Target, hydrogenase maturation factor HypA from Planctomycetota: MHELTLAVALAELAEQEALRCGASHVSRLHVRAGVFRQVSPDLLKDAFAQVRRGALADAELDITVVMPAVYCLHCGAGEAFSSFTAHCRICGSADVEVRGGDELELTGMDVAEADDRQACVTGGGCGNDRTY

Starting binder: GNLHHEIVLQPGGILEFLIQGRVIKRFNSEEEAKEWLRNSIKVLKEWDDEEAREMAKMVEEVLKEL

All structures and binding effects here are computational predictions, not experimental measurements.

## Candidate 1

Q: What does N2->P do in the binder's N-terminal loop?

A: It is predicted to improve binding and is carried forward. Asparagine only grazes target F84 and A86, and proline just brushes these and T85. Elsewhere, binder Q20 leaves target V96, while binder R22 gains contact with target F36, a hydrogen bond to the G100 backbone and a salt bridge with D102. Proline may help indirectly by stiffening the loop.

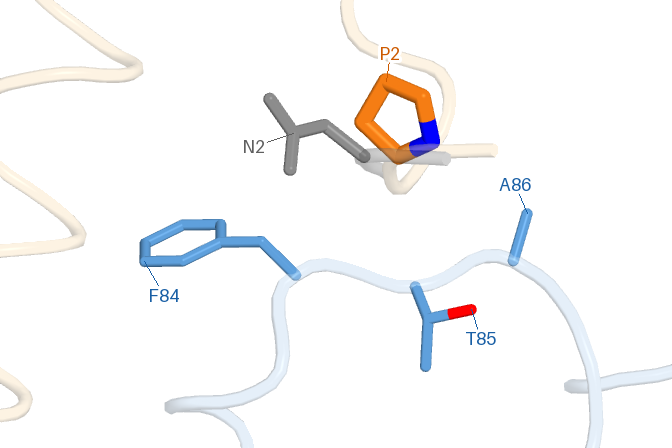
N2->P beside target F84, T85 and A86, with the old side chain gray, the new one orange and target residues blue. Only one of the repeated predictions is pictured each time, with dashes for its possible hydrogen bonds; the text counts only contacts that most of the models share.

## Candidate 2

Q: How does R22->K fare in the binder's third strand?

A: The modelled interface deteriorates, so R22 stays. Lysine trades arginine's links to target F36, G100 and D102 for contact with V98 and a hydrogen bond to its backbone. The charge is unchanged, but arginine's longer, branched end probably reaches D102 better.

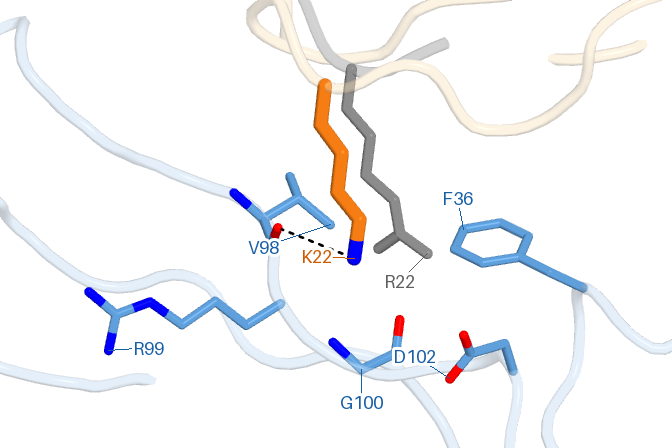
R22->K with target F36, V98, R99, G100 and D102.

## Candidate 3

Q: What follows from combining H5->P, W47->Y and V59->F?

A: The trio is predicted to be beneficial, and all three join the best design so far. In a binder loop, tryptophan at 47 lies against target A33, P41, I63, T64 and V65. Tyrosine keeps P41 and V65, adds V35 and hydrogen-bonds to the V39 backbone. In the second helix, F59 reaches target F36, which valine does not. Neither residue at strand position 5 holds a lasting target contact. The new hydrogen bond and aromatic contact are plausible contributors, but their effects cannot be separated here.

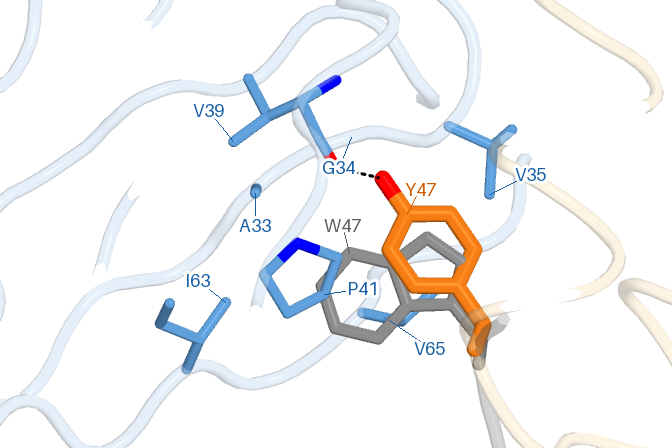
W47->Y among target A33, G34, V35, V39, P41, I63 and V65.

## Candidate 4

Q: What is the effect of L44->M in the binder's first helix?

A: This substitution is predicted to stabilize the complex and is kept. Both side chains rest on target V35, and flexible methionine may fit that nonpolar spot more comfortably. Binder Y47 loses V35, while binder Q20 gains target V98 and binder E46 settles against target P41, near the like-charged D42. These mixed shifts give no clear explanation.

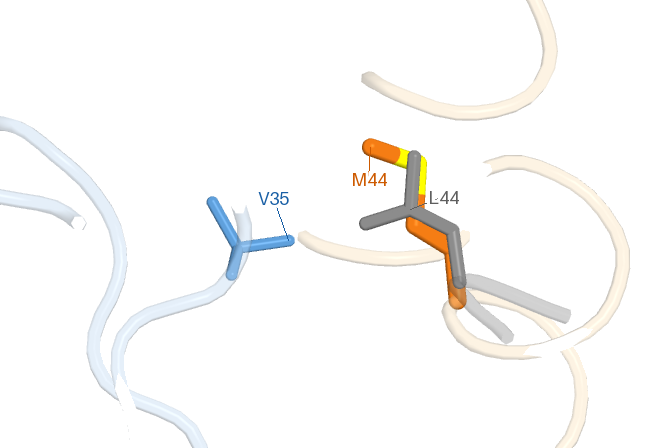
L44->M next to target V35.

## Candidate 5

Q: How do V43->E, D49->Y and E51->S perform together?

A: They are predicted to be strongly deleterious and are dropped. In the best design so far, V43 meets target Q38, V39 and S40, and D49 meets target V65. Binder E51 lies against target M67 and S82, hydrogen-bonding to S82 and the F81 and S82 backbones. The candidate cannot be placed reliably, so its contacts are unknown. Serine may be too short for that network, but any of the three could be responsible.

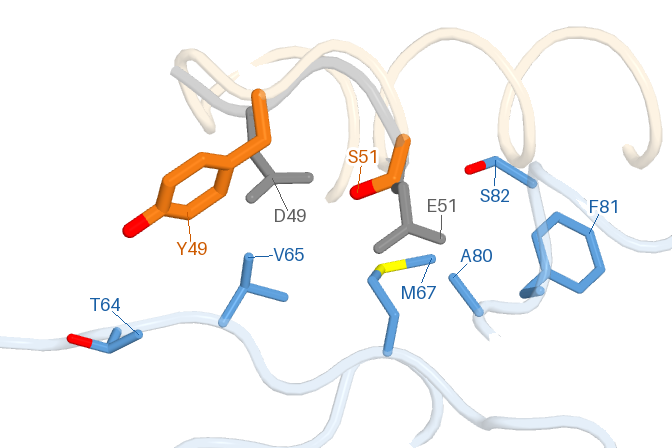
E51->S and D49->Y laid onto the earlier design's pose, with target T64, V65, M67, A80, F81 and S82.

## Candidate 6

Q: What about D49->E alone, in the loop between the binder's helices?

A: Binding is predicted to be impaired, and D49 remains. Aspartate sits against target V65, whereas glutamate only skims it. The binder's N-terminus gains contacts with target A86, but binder V43 and E46 lose target S40 and P41, respectively. The extra carbon may unsettle the loop's fit.

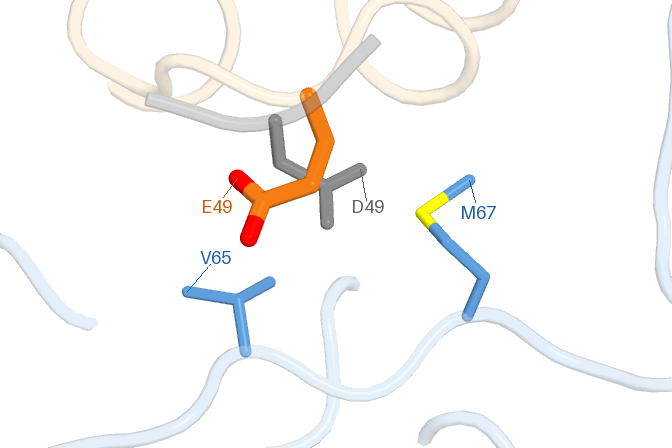
D49->E near target V65 and M67.

## Candidate 7

Q: What happens with E46->F in the binder's first helix?

A: It is predicted to destabilize the complex greatly and is discarded. Glutamate hydrogen-bonds to target S40 and touches P41, although it lies near the negative D42. With phenylalanine, no dependable binding arrangement emerges. The ring removes the like charge but cannot make the hydrogen bond, which suggests that the polar contact matters more.

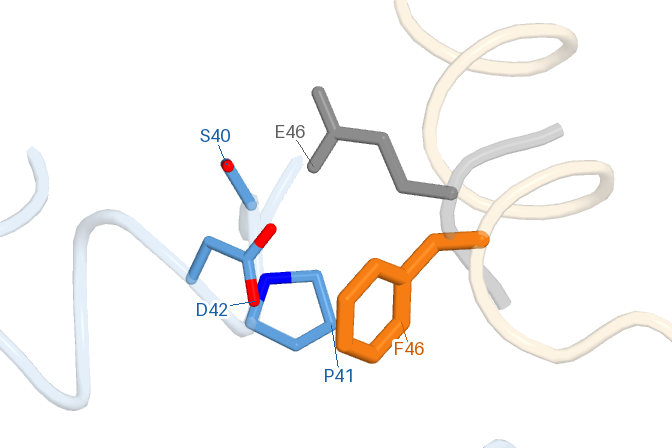
E46->F with target S40, P41 and D42.

## Candidate 8

Q: How does E54->Q in the binder's second helix compare?

A: The substitution is predicted to be neutral, and E54 is retained. Glutamate makes only glancing contact with target S82, as glutamine does with F81 and S82. Charge seems to matter little at this edge of the interface.

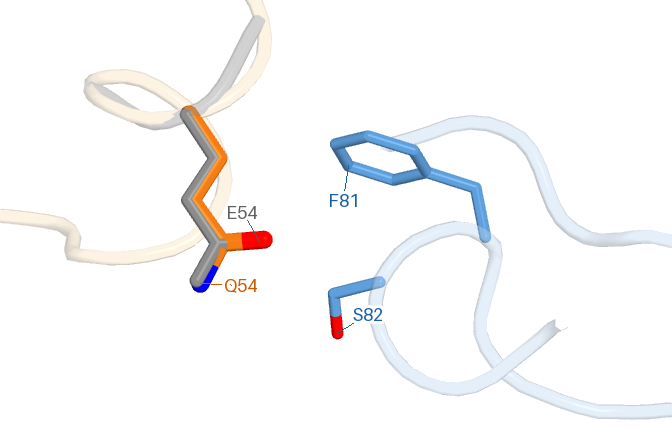
E54->Q beside target F81 and S82.

## Candidate 9

Q: What comes of Y47->Q in the binder's interhelical loop?

A: The modelled interface deteriorates sharply, so tyrosine stays. Glutamine keeps target V65 but loses P41 and the hydrogen bond to the V39 backbone. Binder E46 also loses its bond to target S40, and a few new contacts elsewhere do not compensate. A rigid ring is probably needed to span this patch.

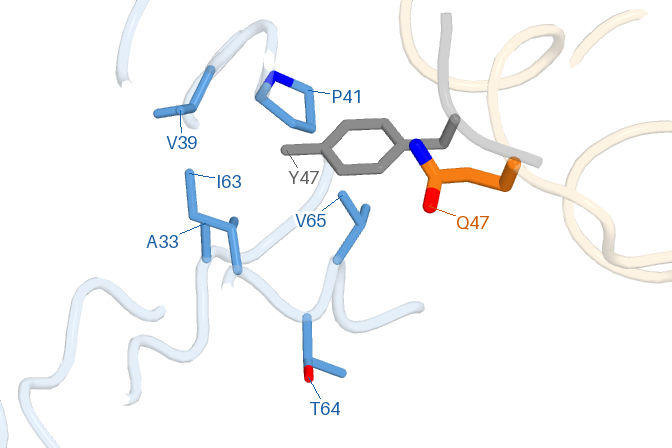
Y47->Q among target A33, V39, P41, I63, T64 and V65.

## Candidate 10

Q: What is the result of S40->F, Y47->R and M55->E together?

A: The set is predicted to impair binding severely and is not kept. Binder S40 hydrogen-bonds to target Q38, Y47 spans target V39, P41 and V65, and M55 nestles among target V35, F36, M67, P68 and F81. The candidate's placement is too uncertain to assign contacts. Removing a hydroxyl and putting two charges on nonpolar surfaces could each be costly, but none is isolated.

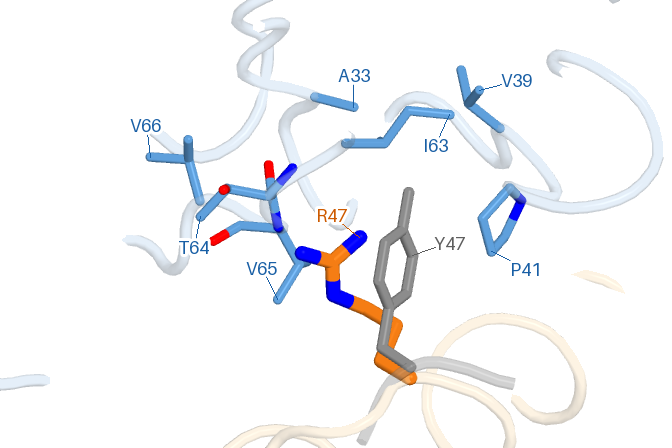
Y47->R laid onto the earlier design's pose, with target A33, V39, P41, I63, T64, V65 and V66.

## Candidate 11

Q: Where does A52->F in the binder's second helix lead?

A: It is predicted to be highly deleterious, and alanine is kept. Alanine scarcely reaches target M67, while phenylalanine presses on V35, V65 and M67. However, binder L3 loses target V98 and binder E46 loses target P41. The ring may act as a wedge, adding local contact while disturbing the wider fit.

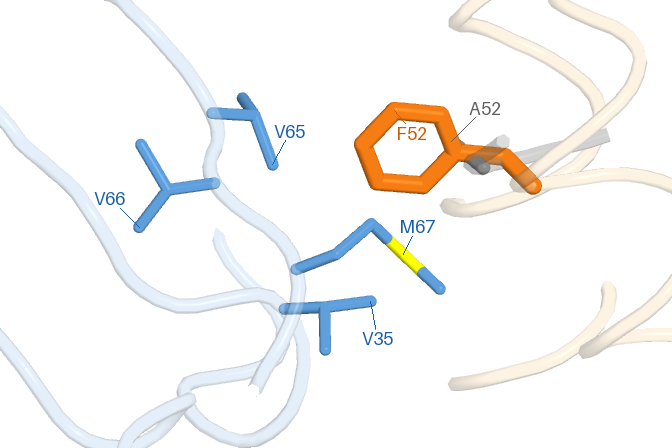
A52->F with target V35, V65, V66 and M67.

## Candidate 12

Q: How does the binder respond to I24->F, E46->I and M58->L?

A: Together they are predicted to destabilize the complex markedly, and none is adopted. Binder I24 and M58 ordinarily cover target F36 and F81, respectively, while E46 hydrogen-bonds to target S40. No trustworthy arrangement is found for this candidate. Isoleucine cannot make that bond, echoing E46->F, though the other substitutions may contribute.

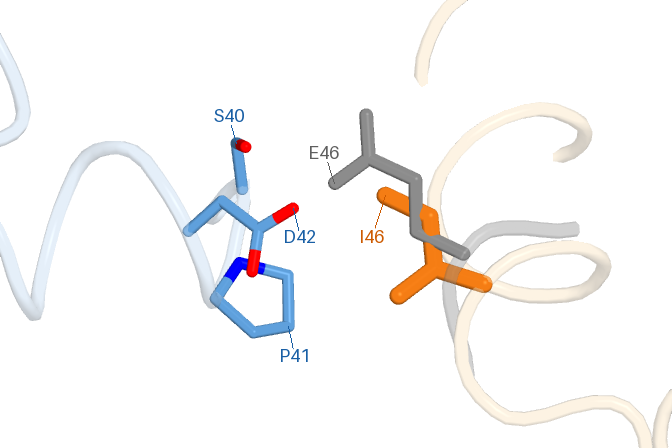
E46->I beside target S40, P41 and D42.

## Candidate 13

Q: What does I24->T change in the binder's third strand?

A: Predicted binding is greatly impaired, so I24 remains. Isoleucine leans on target F36, but the smaller, more polar threonine has no persistent target contact. Nearby, binder R22 loses its bonds to target G100 and D102, and binder N39 loses contact with target Q38. Isoleucine's nonpolar bulk appears to support this whole region.

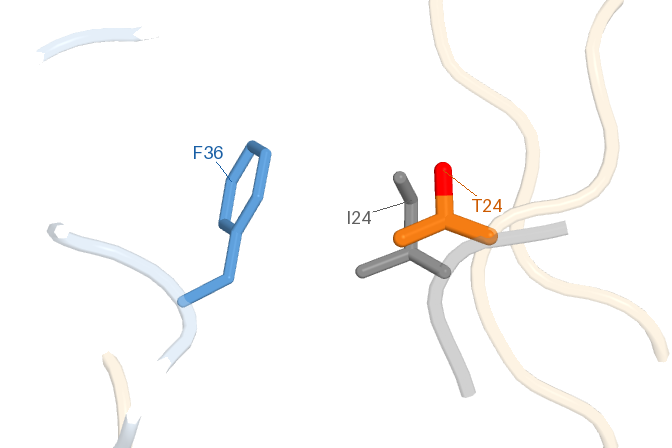
I24->T next to target F36.

## Candidate 14

Q: How does R22->K fare in the present best design so far?

A: It is again predicted to be deleterious and is set aside. This time lysine preserves both of arginine's contacts with target V98 and the G100 backbone, losing only the D102 salt bridge. That loss is common to both lysine candidates, making it the likeliest cause.

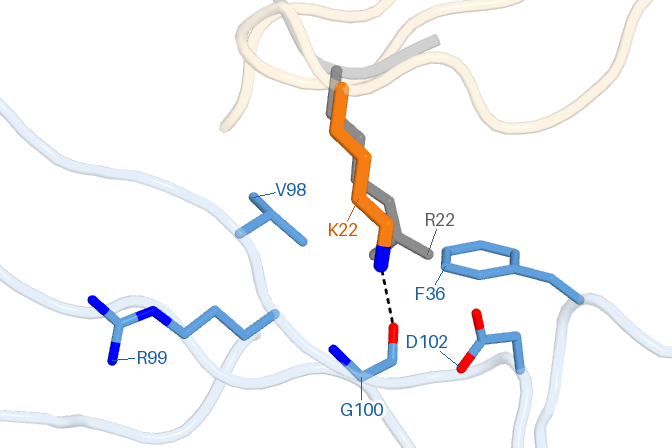
R22->K among target F36, V98, R99, G100 and D102.

## Candidate 15

Q: What follows from F59->L in the binder's second helix?

A: The complex is predicted to be destabilized, and F59 stays. Phenylalanine contacts target F36, whereas leucine, like the original valine, does not hold on to the target. Binder F17 picks up F36, but binder M55 loses target V35. The ring's reach seems useful here.

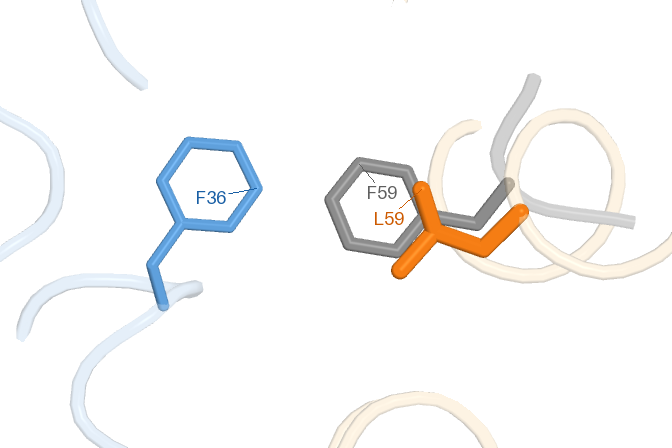
F59->L beside target F36.

## Candidate 16

Q: What is the effect of A52->E in the same helix?

A: The modelled interface deteriorates substantially, and the substitution is not carried forward. Glutamate meets target M67 more fully than alanine does, but binder E46 loses target P41 and binder D49 loses target V65. Since phenylalanine also fares poorly here, limited room is a likelier explanation than charge alone.

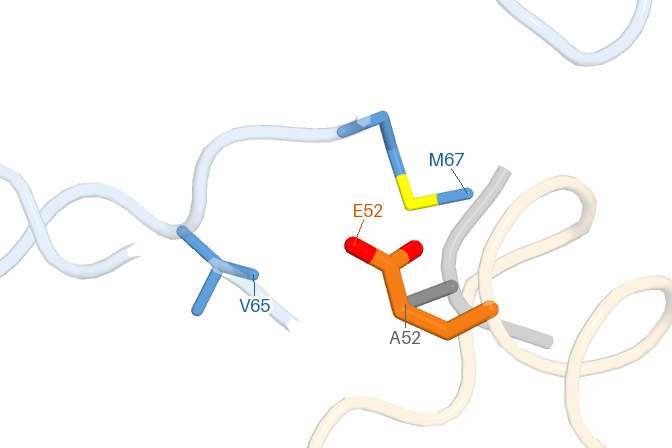
A52->E near target V65 and M67.

## The final design

Candidate 4 is the best overall, carrying N2->P, H5->P, L44->M, W47->Y and V59->F. It is predicted to bind much better than the start, with a confidently modelled interface.

Final binder: GPLHPEIVLQPGGILEFLIQGRVIKRFNSEEEAKEWLRNSIKVMKEYDDEEAREMAKMFEEVLKEL

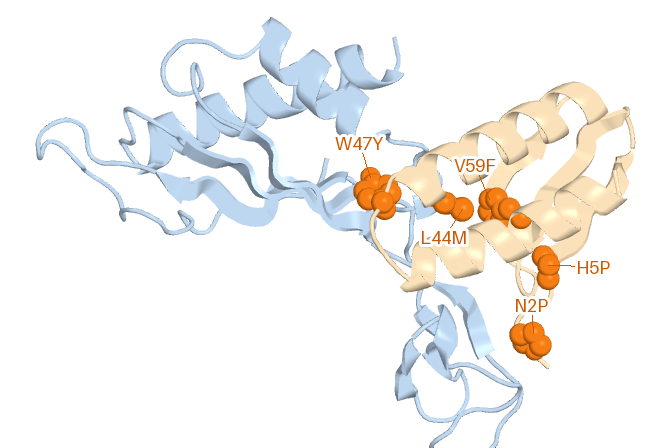
The final complex, with the target pale blue, the binder pale orange and side chains that differ from the start as orange spheres.

## What the target wants

The predictions favor nonpolar cover for target V35, F36 and F81. Binder I24 and an aromatic F59 meet F36, and methionine suits position 44 against V35. Binder L3, I19, M55 and M58 extend this cover, though none is tested alone. Tyrosine at 47 is favored for spanning target P41 and V65 while bonding to the V39 backbone.

Around these contacts, the predictions favor arginine at 22 for target D102, glutamate at 46 for target S40, a short aspartate at 49 and proline at 2. Binder E51's hydrogen bonds to target F81 and S82 also look worth preserving, while position 54 tolerates glutamine.

They disfavor large side chains at 52, nonpolar ones at 46, glutamine at 47, lysine at 22 and smaller replacements at 24 or 59. Added local contact is a poor guide when it costs contacts elsewhere.